Side-chain swaps in a minibinder against a ShKT domain-containing protein

The target is a ShKT domain-containing protein from Strongylus vulgaris.

Target sequence: MMSLLLFAILLGSSLAQQAPVDNNCTDAQLKYDATAVNCEDKLSGTECENIFGKTKAEVGKDAKDREAKCFLTADKKQTSDQVKRFAILVCPKTCGFCCQTPEYNCENNHDARIDCSRVTTDMCKDSLWKPILSKDCPKTCGLCLEGVVRMATFV

Starting binder: QKLKKKGKDKNEKILERIMDEIMIIIVKILLKIMKKNGKDKGDDDVGDLIYYILTEVQSLMETILKLLQ

Here is the predicted structure of the unmutated complex.
Amino acid sequence: MMSLLLFAILLGSSLAQQAPVDNNCTDAQLKYDATAVNCEDKLSGTECENIFGKTKAEVGKDAKDREAKCFLTADKKQTSDQVKRFAILVCPKTCGFCCQTPEYNCENNHDARIDCSRVTTDMCKDSLWKPILSKDCPKTCGLCLEGVVRMATFV
Amino acid sequence: QKLKKKGKDKNEKILERIMDEIMIIIVKILLKIMKKNGKDKGDDDVGDLIYYILTEVQSLMETILKLLQ
């Protein structure tokens, strides 16, 4: 009786034909976590909806439902870095890619003296807090570019 | 060399921000044109065309940025 082997072969074939999924900015259950939506879109909510579709990333929703226009080619058969970079530029919150924007694409300091979960948006913008938070909680505040020297130099 | 590296990083950051802002302006202009043509009622054909044009414009701008580095 080879039914388990045949079942495994059929499942393998089905997986090869499924539309690609992007599971970035998710928890262990492949649901969007807070880092997916901890930034702001550059366009309005209506503009992002018109471009990418009505399904917005929300904490706890499954990343498999991410709009195809956020990361796939027009035929929906392949991922596209070009498409994804555009989504990250204009509507990273709507697409659930905030964790991959340059401003948020780093880690909070492991040895931070401040509890990053208690940091507010106003603190991130405060002239006295901002230097401290750029070192301790750059991911939380979107300050990853402030505390990191860019390596894309002409030299 | 140290001074050159510091100045270069600042200029590159400024240039990237400028290119991003130009892209946002282009997107908003094209979305406005789409609305004036009466295509905002879910006409996905025009929206898809504009969308993929924008991804090509971004790819061109990224190439230009790399050449300026």

All structures and changes in binding described here come from computation, and none has been measured.

1. In the starting binder, the first reference, K10 has no steady contact, L54 rests on target F86, and Q58 rests on F86 and hydrogen-bonds to its backbone. What do K10V, L54M and Q58H do together? Predicted affinity is about the same, so the reference stays. V10 grazes target M151, M54 keeps F86, and H58 turns to target R85, packing and hydrogen-bonding there. The pose shifts, and binder Y51 loses target F86 and its hydrogen bond to target K69, so gains and losses may cancel.

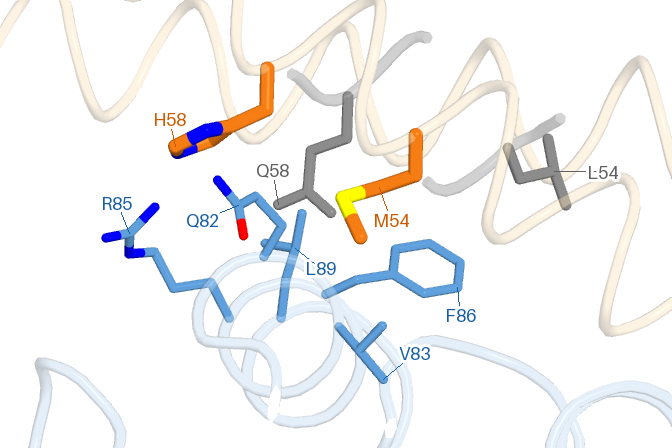
Q58H and L54M near target Q82, V83, R85, F86 and L89, with old side chains in gray, new ones in orange and target residues in blue. Throughout, dashed lines are the polar contacts of just the one model drawn; a bond that most other predictions lack is treated as absent in the text.

2. Binder M23 lies against target F86 and L89, K28 lies against target L43, and E16 has no regular partner. How does a mutant with E16W, M23I and K28H fare? It is predicted to bind worse and is dropped. No reliable pose emerges, leaving the cause uncertain. Shorter side chains at 23 and 28 may fail to reach their hydrophobic partners.

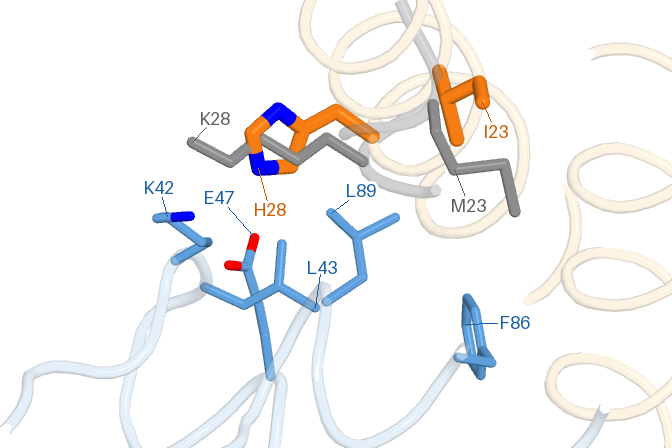
K28H and M23I, laid onto the reference pose, with target K42, L43, E47, F86 and L89.

3. What follows from D9G, at a binder position without steady contact, and L54I, where leucine touches target F86? Computed binding hardly moves, and the reference stands. I54 still meets F86, suggesting some latitude among hydrophobic shapes here. In a shifted pose, binder Q58 gains target Q82, while binder I24 loses target K42 and binder Y51 loses F86.

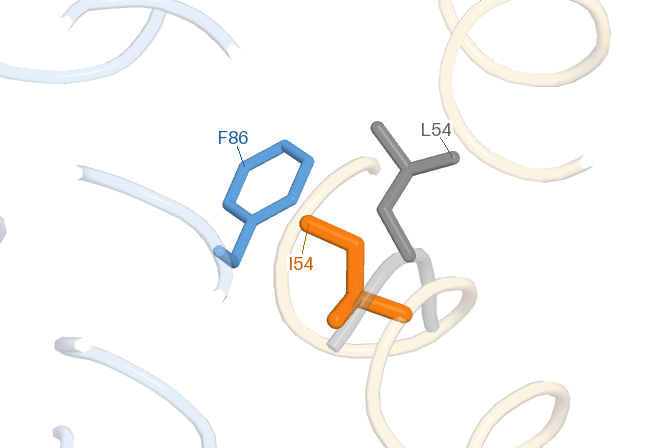
L54I beside target F86.

4. Binder Y51 sits against target I51, F52, K69 and F86 and hydrogen-bonds to the K69 backbone, while binder loop residue G42 has no steady contact. What is the effect of G42D with Y51F? The mutant is predicted to bind better and becomes the reference. F51 gives up the hydrogen bond but keeps the packing and adds target V83. This largely hydrophobic pocket plausibly prefers a ring without a hydroxyl, though D42 may also contribute without contacting the target.

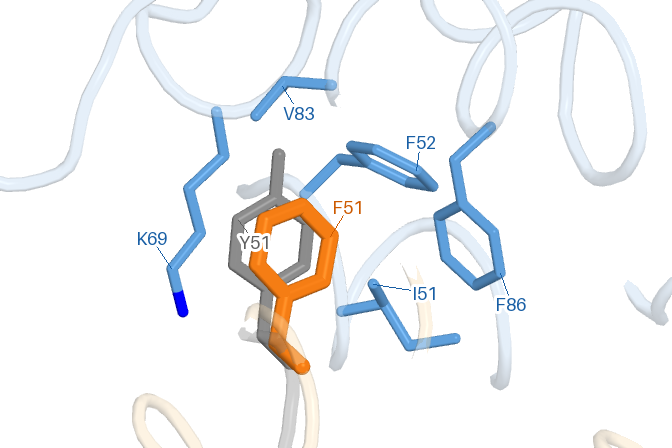
Y51F among target I51, F52, K69, V83 and F86.

5. Binder L31 now touches target L43, E47 and I51, and binder Y52 covers target T73, A74 and V83. Where do L31I and Y52N take the prediction? Computed binding goes down, and neither swap is kept. I31 misses target I51, N52 holds no steady contact, and binder V27 and F51 both lose target F86. Binder I50 picks up target I51, but the loss of leucine's reach and tyrosine's broad ring probably outweighs that.

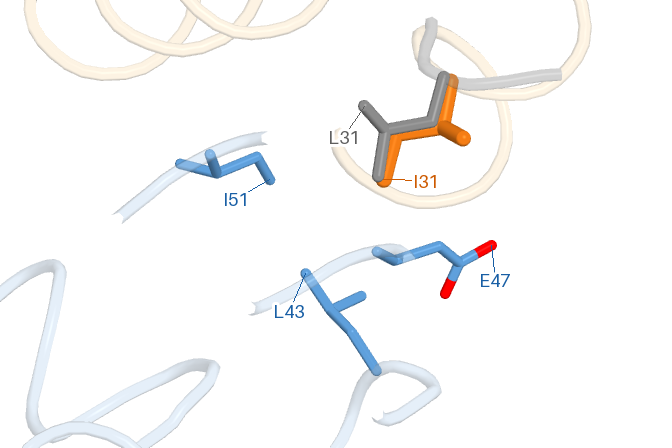
L31I with target L43, E47 and I51.

6. Binder D48 forms a salt bridge with target K69, D20 leans on target L89, and K10 has no steady partner. What happens with K10T, D20M and D48R? Predicted affinity is much lower, and the mutant is set aside. Its pose is too uncertain to show contacts. Placing a positive arginine opposite K69 is a likely culprit, although that swap is not tested alone.

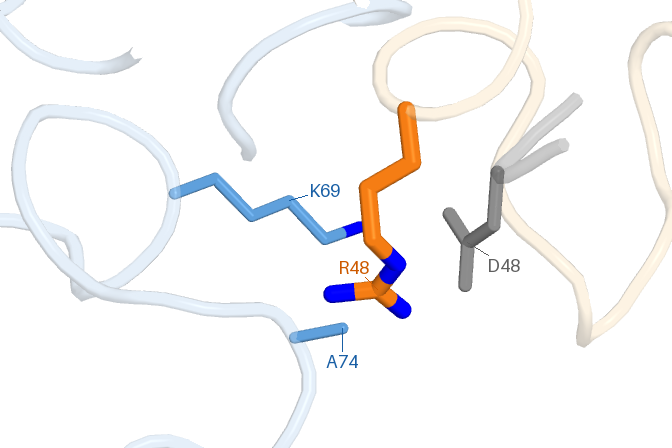
D48R near target K69 and A74.

7. Binder F51 fills the pocket of target I51, F52, K69, V83 and F86, while L54 touches F86 and D20 touches target L89. How do D20L, F51V and L54Q compare with the reference? The mutant is predicted to bind far worse, has no dependable pose, and is discarded. Valine may leave much of the pocket empty, and glutamine would put a polar amide against F86, but the three effects cannot be separated.

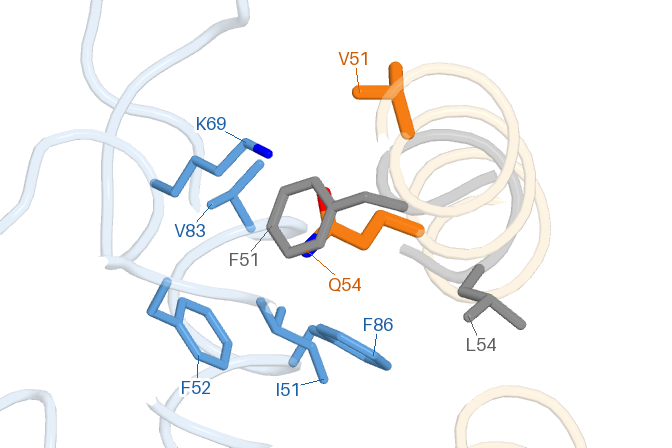
F51V and L54Q, laid onto the reference pose, with target I51, F52, K69, V83 and F86.

8. Binder Q58 contacts target R85 and F86, hydrogen-bonding to the F86 backbone, and binder E62 forms a salt bridge with R85. What comes of Q58K and E62Q? Computed binding goes down sharply, so the reference remains. The model cannot place this binder with confidence. Together the swaps remove the acid that pairs with R85 and add a positive charge nearby, probably turning attraction into repulsion.

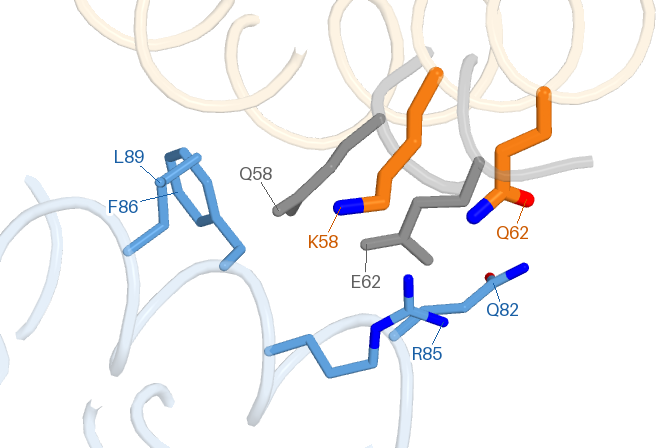
Q58K and E62Q with target Q82, R85, F86 and L89.

9. Binder V27, on the first helix, nestles against target L43 and F86. What does V27M do on its own? Predicted affinity is far lower, and valine stays. M27 keeps F86 but trades L43 for target I51. Since both side chains are hydrophobic, shape is the likely issue: the space seems to suit compact valine more than long, flexible methionine.

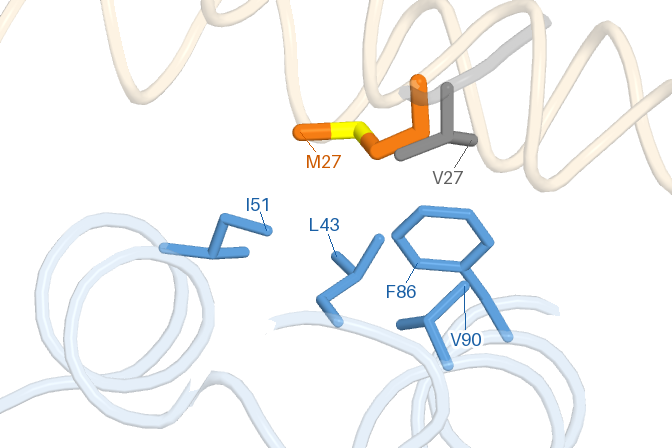
V27M among target L43, I51, F86 and V90.

10. With binder D20 on target L89 and binder Y52 on target T73, A74 and V83, what results from D20E and Y52R? This mutant is predicted to bind much worse and is not retained. E20 still touches L89, but R52 finds no steady partner. The pose moves, pulling binder F51 off target I51 and F52. As with mutant 5, the ring at binder position 52 may be needed to seat the second helix, though neither mutant isolates it.

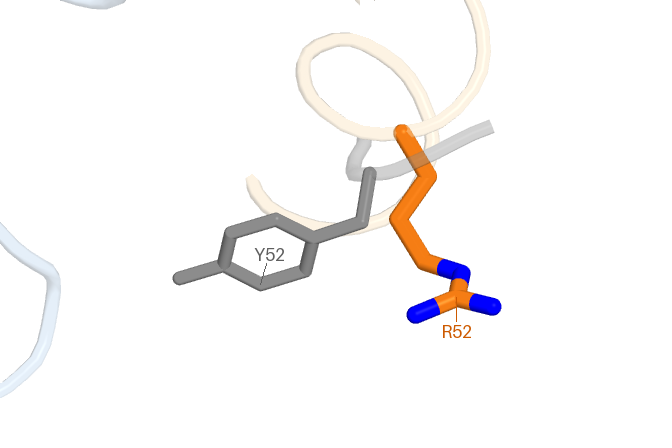
Y52R, with the old binder laid onto the new pose and no target residue close enough to be drawn.

11. Binder K6 lies early in the first helix and has no steady target contact. How does K6E affect the prediction? Computed binding is essentially unchanged, and the reference is kept. E6 has no steady contact either, which probably explains why reversing the charge matters so little.

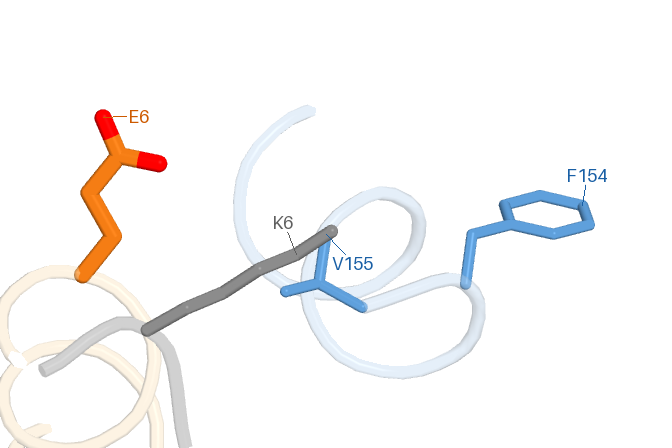
K6E with target F154 and V155.

12. Binder L31 meets target L43, E47 and I51, and binder Q58 meets target R85 and F86, with a hydrogen bond to the F86 backbone. What about L31I paired with Q58L? Predicted affinity is lower, and the pair is dropped. I31 again misses target I51, while L58 retains only F86 and cannot make the hydrogen bond. The pose shifts, giving binder D20 a salt bridge with R85 but taking binder Y52 off target A74 and V83. Either swap could be responsible.

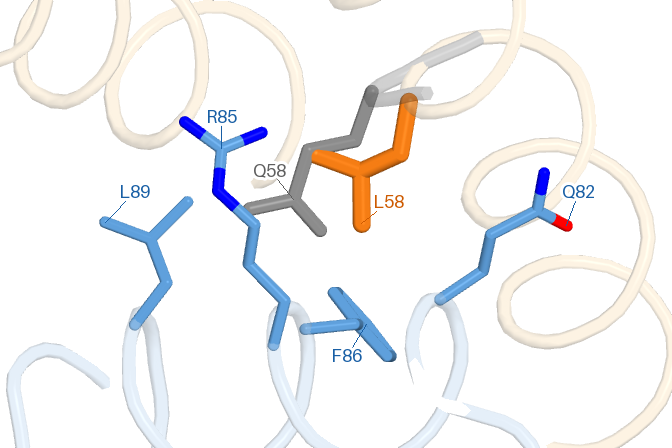
Q58L with target Q82, R85, F86 and L89.

13. Binder T55, on the second helix, presses against target Q82, V83 and F86. What does T55V change? Computed binding goes up, making this mutant the reference. V55 touches the same residues. Valine has nearly the shape of threonine, with a methyl in place of the hydroxyl, so the gain likely comes from presenting a fully nonpolar surface to V83 and F86.

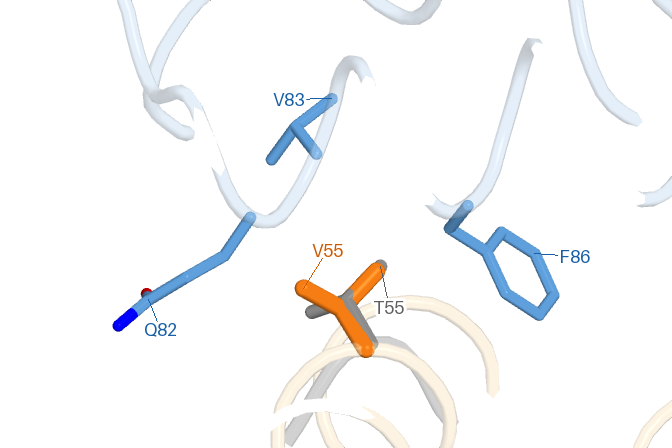
T55V against target Q82, V83 and F86.

14. Binder D43 has no steady contact, L54 rests on target F86, and Q58 both touches F86 and hydrogen-bonds to its backbone. How do D43T, L54M and Q58H fare together? The mutant is predicted to bind better and takes over as the reference. T43 has no steady contact, M54 stays on F86, and H58 spreads across target R85, F86 and L89. Binder I24 moves from L89 to target V90. The histidine's broader packing may help, but mutant 1 carried the same swaps at 54 and 58 without a gain, so D43T or the surrounding sequence could matter.

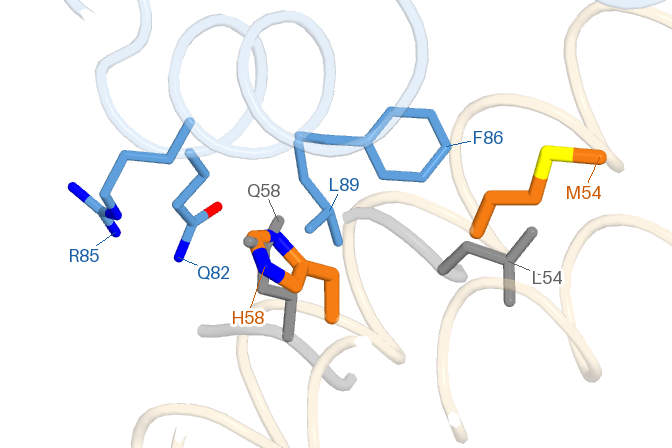
Q58H and L54M with target Q82, R85, F86 and L89.

15. Binder I24 is now tucked against target K42 and V90. What is the result of I24M alone? Predicted affinity is much lower, so isoleucine remains. M24 keeps both partners and adds target L89, but the pose shifts. Despite some new contacts elsewhere, binder M23 and F51 lose target F86, and binder L31 loses target I51. The longer side chain seems to gain locally at the expense of the central packing.

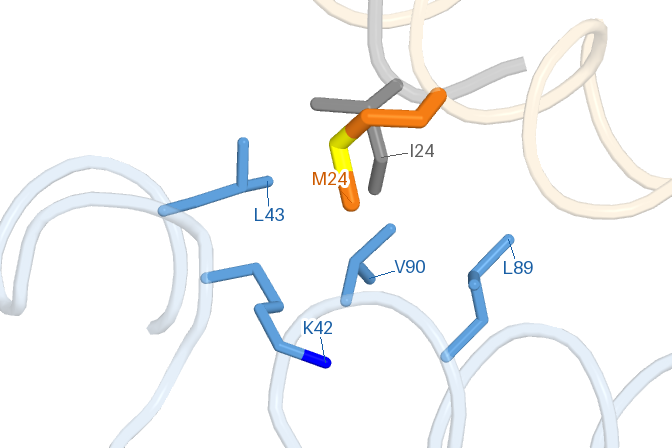
I24M among target K42, L43, L89 and V90.

16. Neither K5 nor V46 of the binder makes a steady target contact. What do K5L and V46I bring? The mutant is predicted to bind about as well as the reference, which stays. Neither new side chain engages the target steadily, so the added hydrophobic surface presumably goes unused.

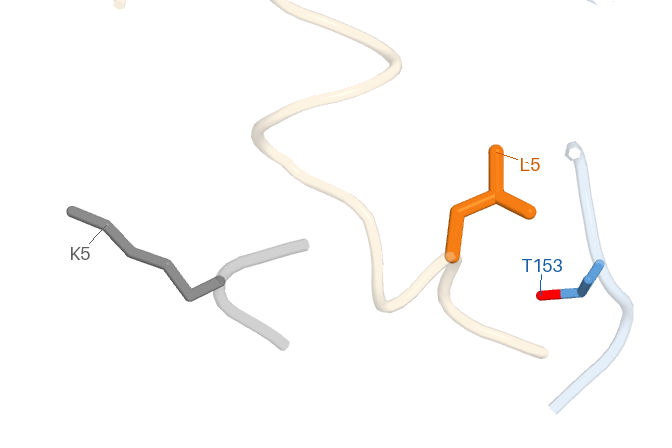
K5L, with the old binder laid onto the new pose, near target T153.

17. Binder K10 has no steady partner, and binder E56 only brushes target Q82. How do K10A and E56I turn out? Predicted affinity stays about level, and the swaps are not adopted. A10 skims target M151, I56 has no steady contact, and binder F51 loses target V83. Both swapped positions appear too peripheral to matter much.

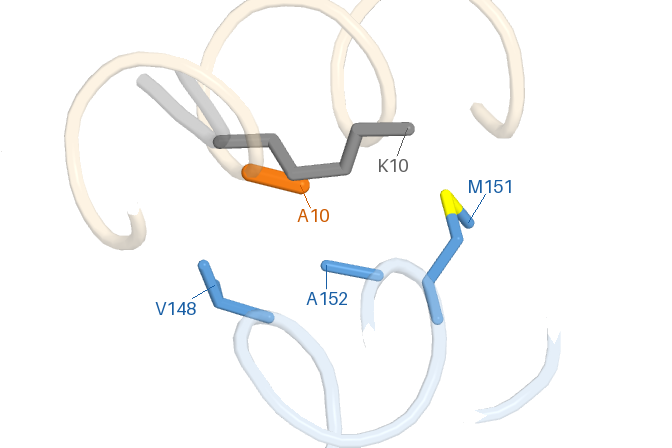
K10A with target V148, M151 and A152.

The best design overall is mutant 14, which carries G42D, D43T, Y51F, L54M, T55V and Q58H. It is predicted to bind far better than the starting binder, with a confidently modelled interface.

Final binder: QKLKKKGKDKNEKILERIMDEIMIIIVKILLKIMKKNGKDKDTDDVGDLIFYIMVEVHSLMETILKLLQ

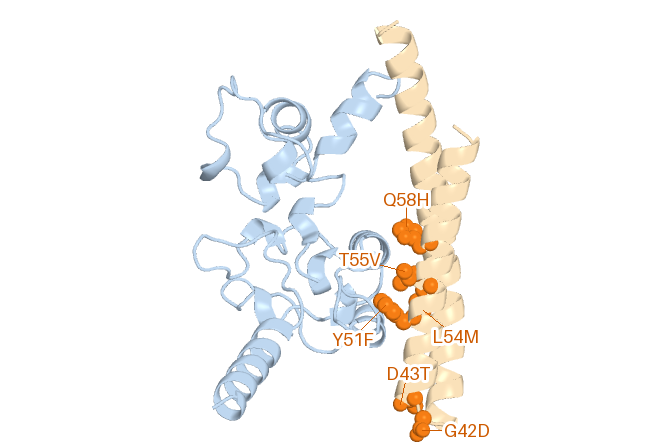
The whole final complex, with the target in pale blue, the binder in pale orange and side chains that differ from the start as orange spheres.

The predictions favor a close hydrophobic fit around target F86, supplied by binder M23, V27, F51, M54, V55 and H58. They favor phenylalanine at 51, in the pocket lined by target I51 and F52, and valine over threonine at 55. Position 54 accommodates leucine, isoleucine or methionine, while 58 accommodates glutamine or histidine, both polar and able to pack. On the first helix, the preference is for branched I24 and V27, and probably for leucine at 31 to reach target I51. At the edges, the models support an aromatic ring at binder 52 against target A74, and acids at binder 48 and 62 facing target K69 and R85.

The clearest thing to avoid is methionine at 24 or 27, since each alone sharply lowers predicted affinity. Evidence from combined swaps also argues against positive charge at 48 or 58, a small side chain at 51, a polar one at 54, and loss of the ring at 52 or the acid at 62. Mutants altered at outlying binder positions such as 5, 6, 46 and 56 show little change in computed binding.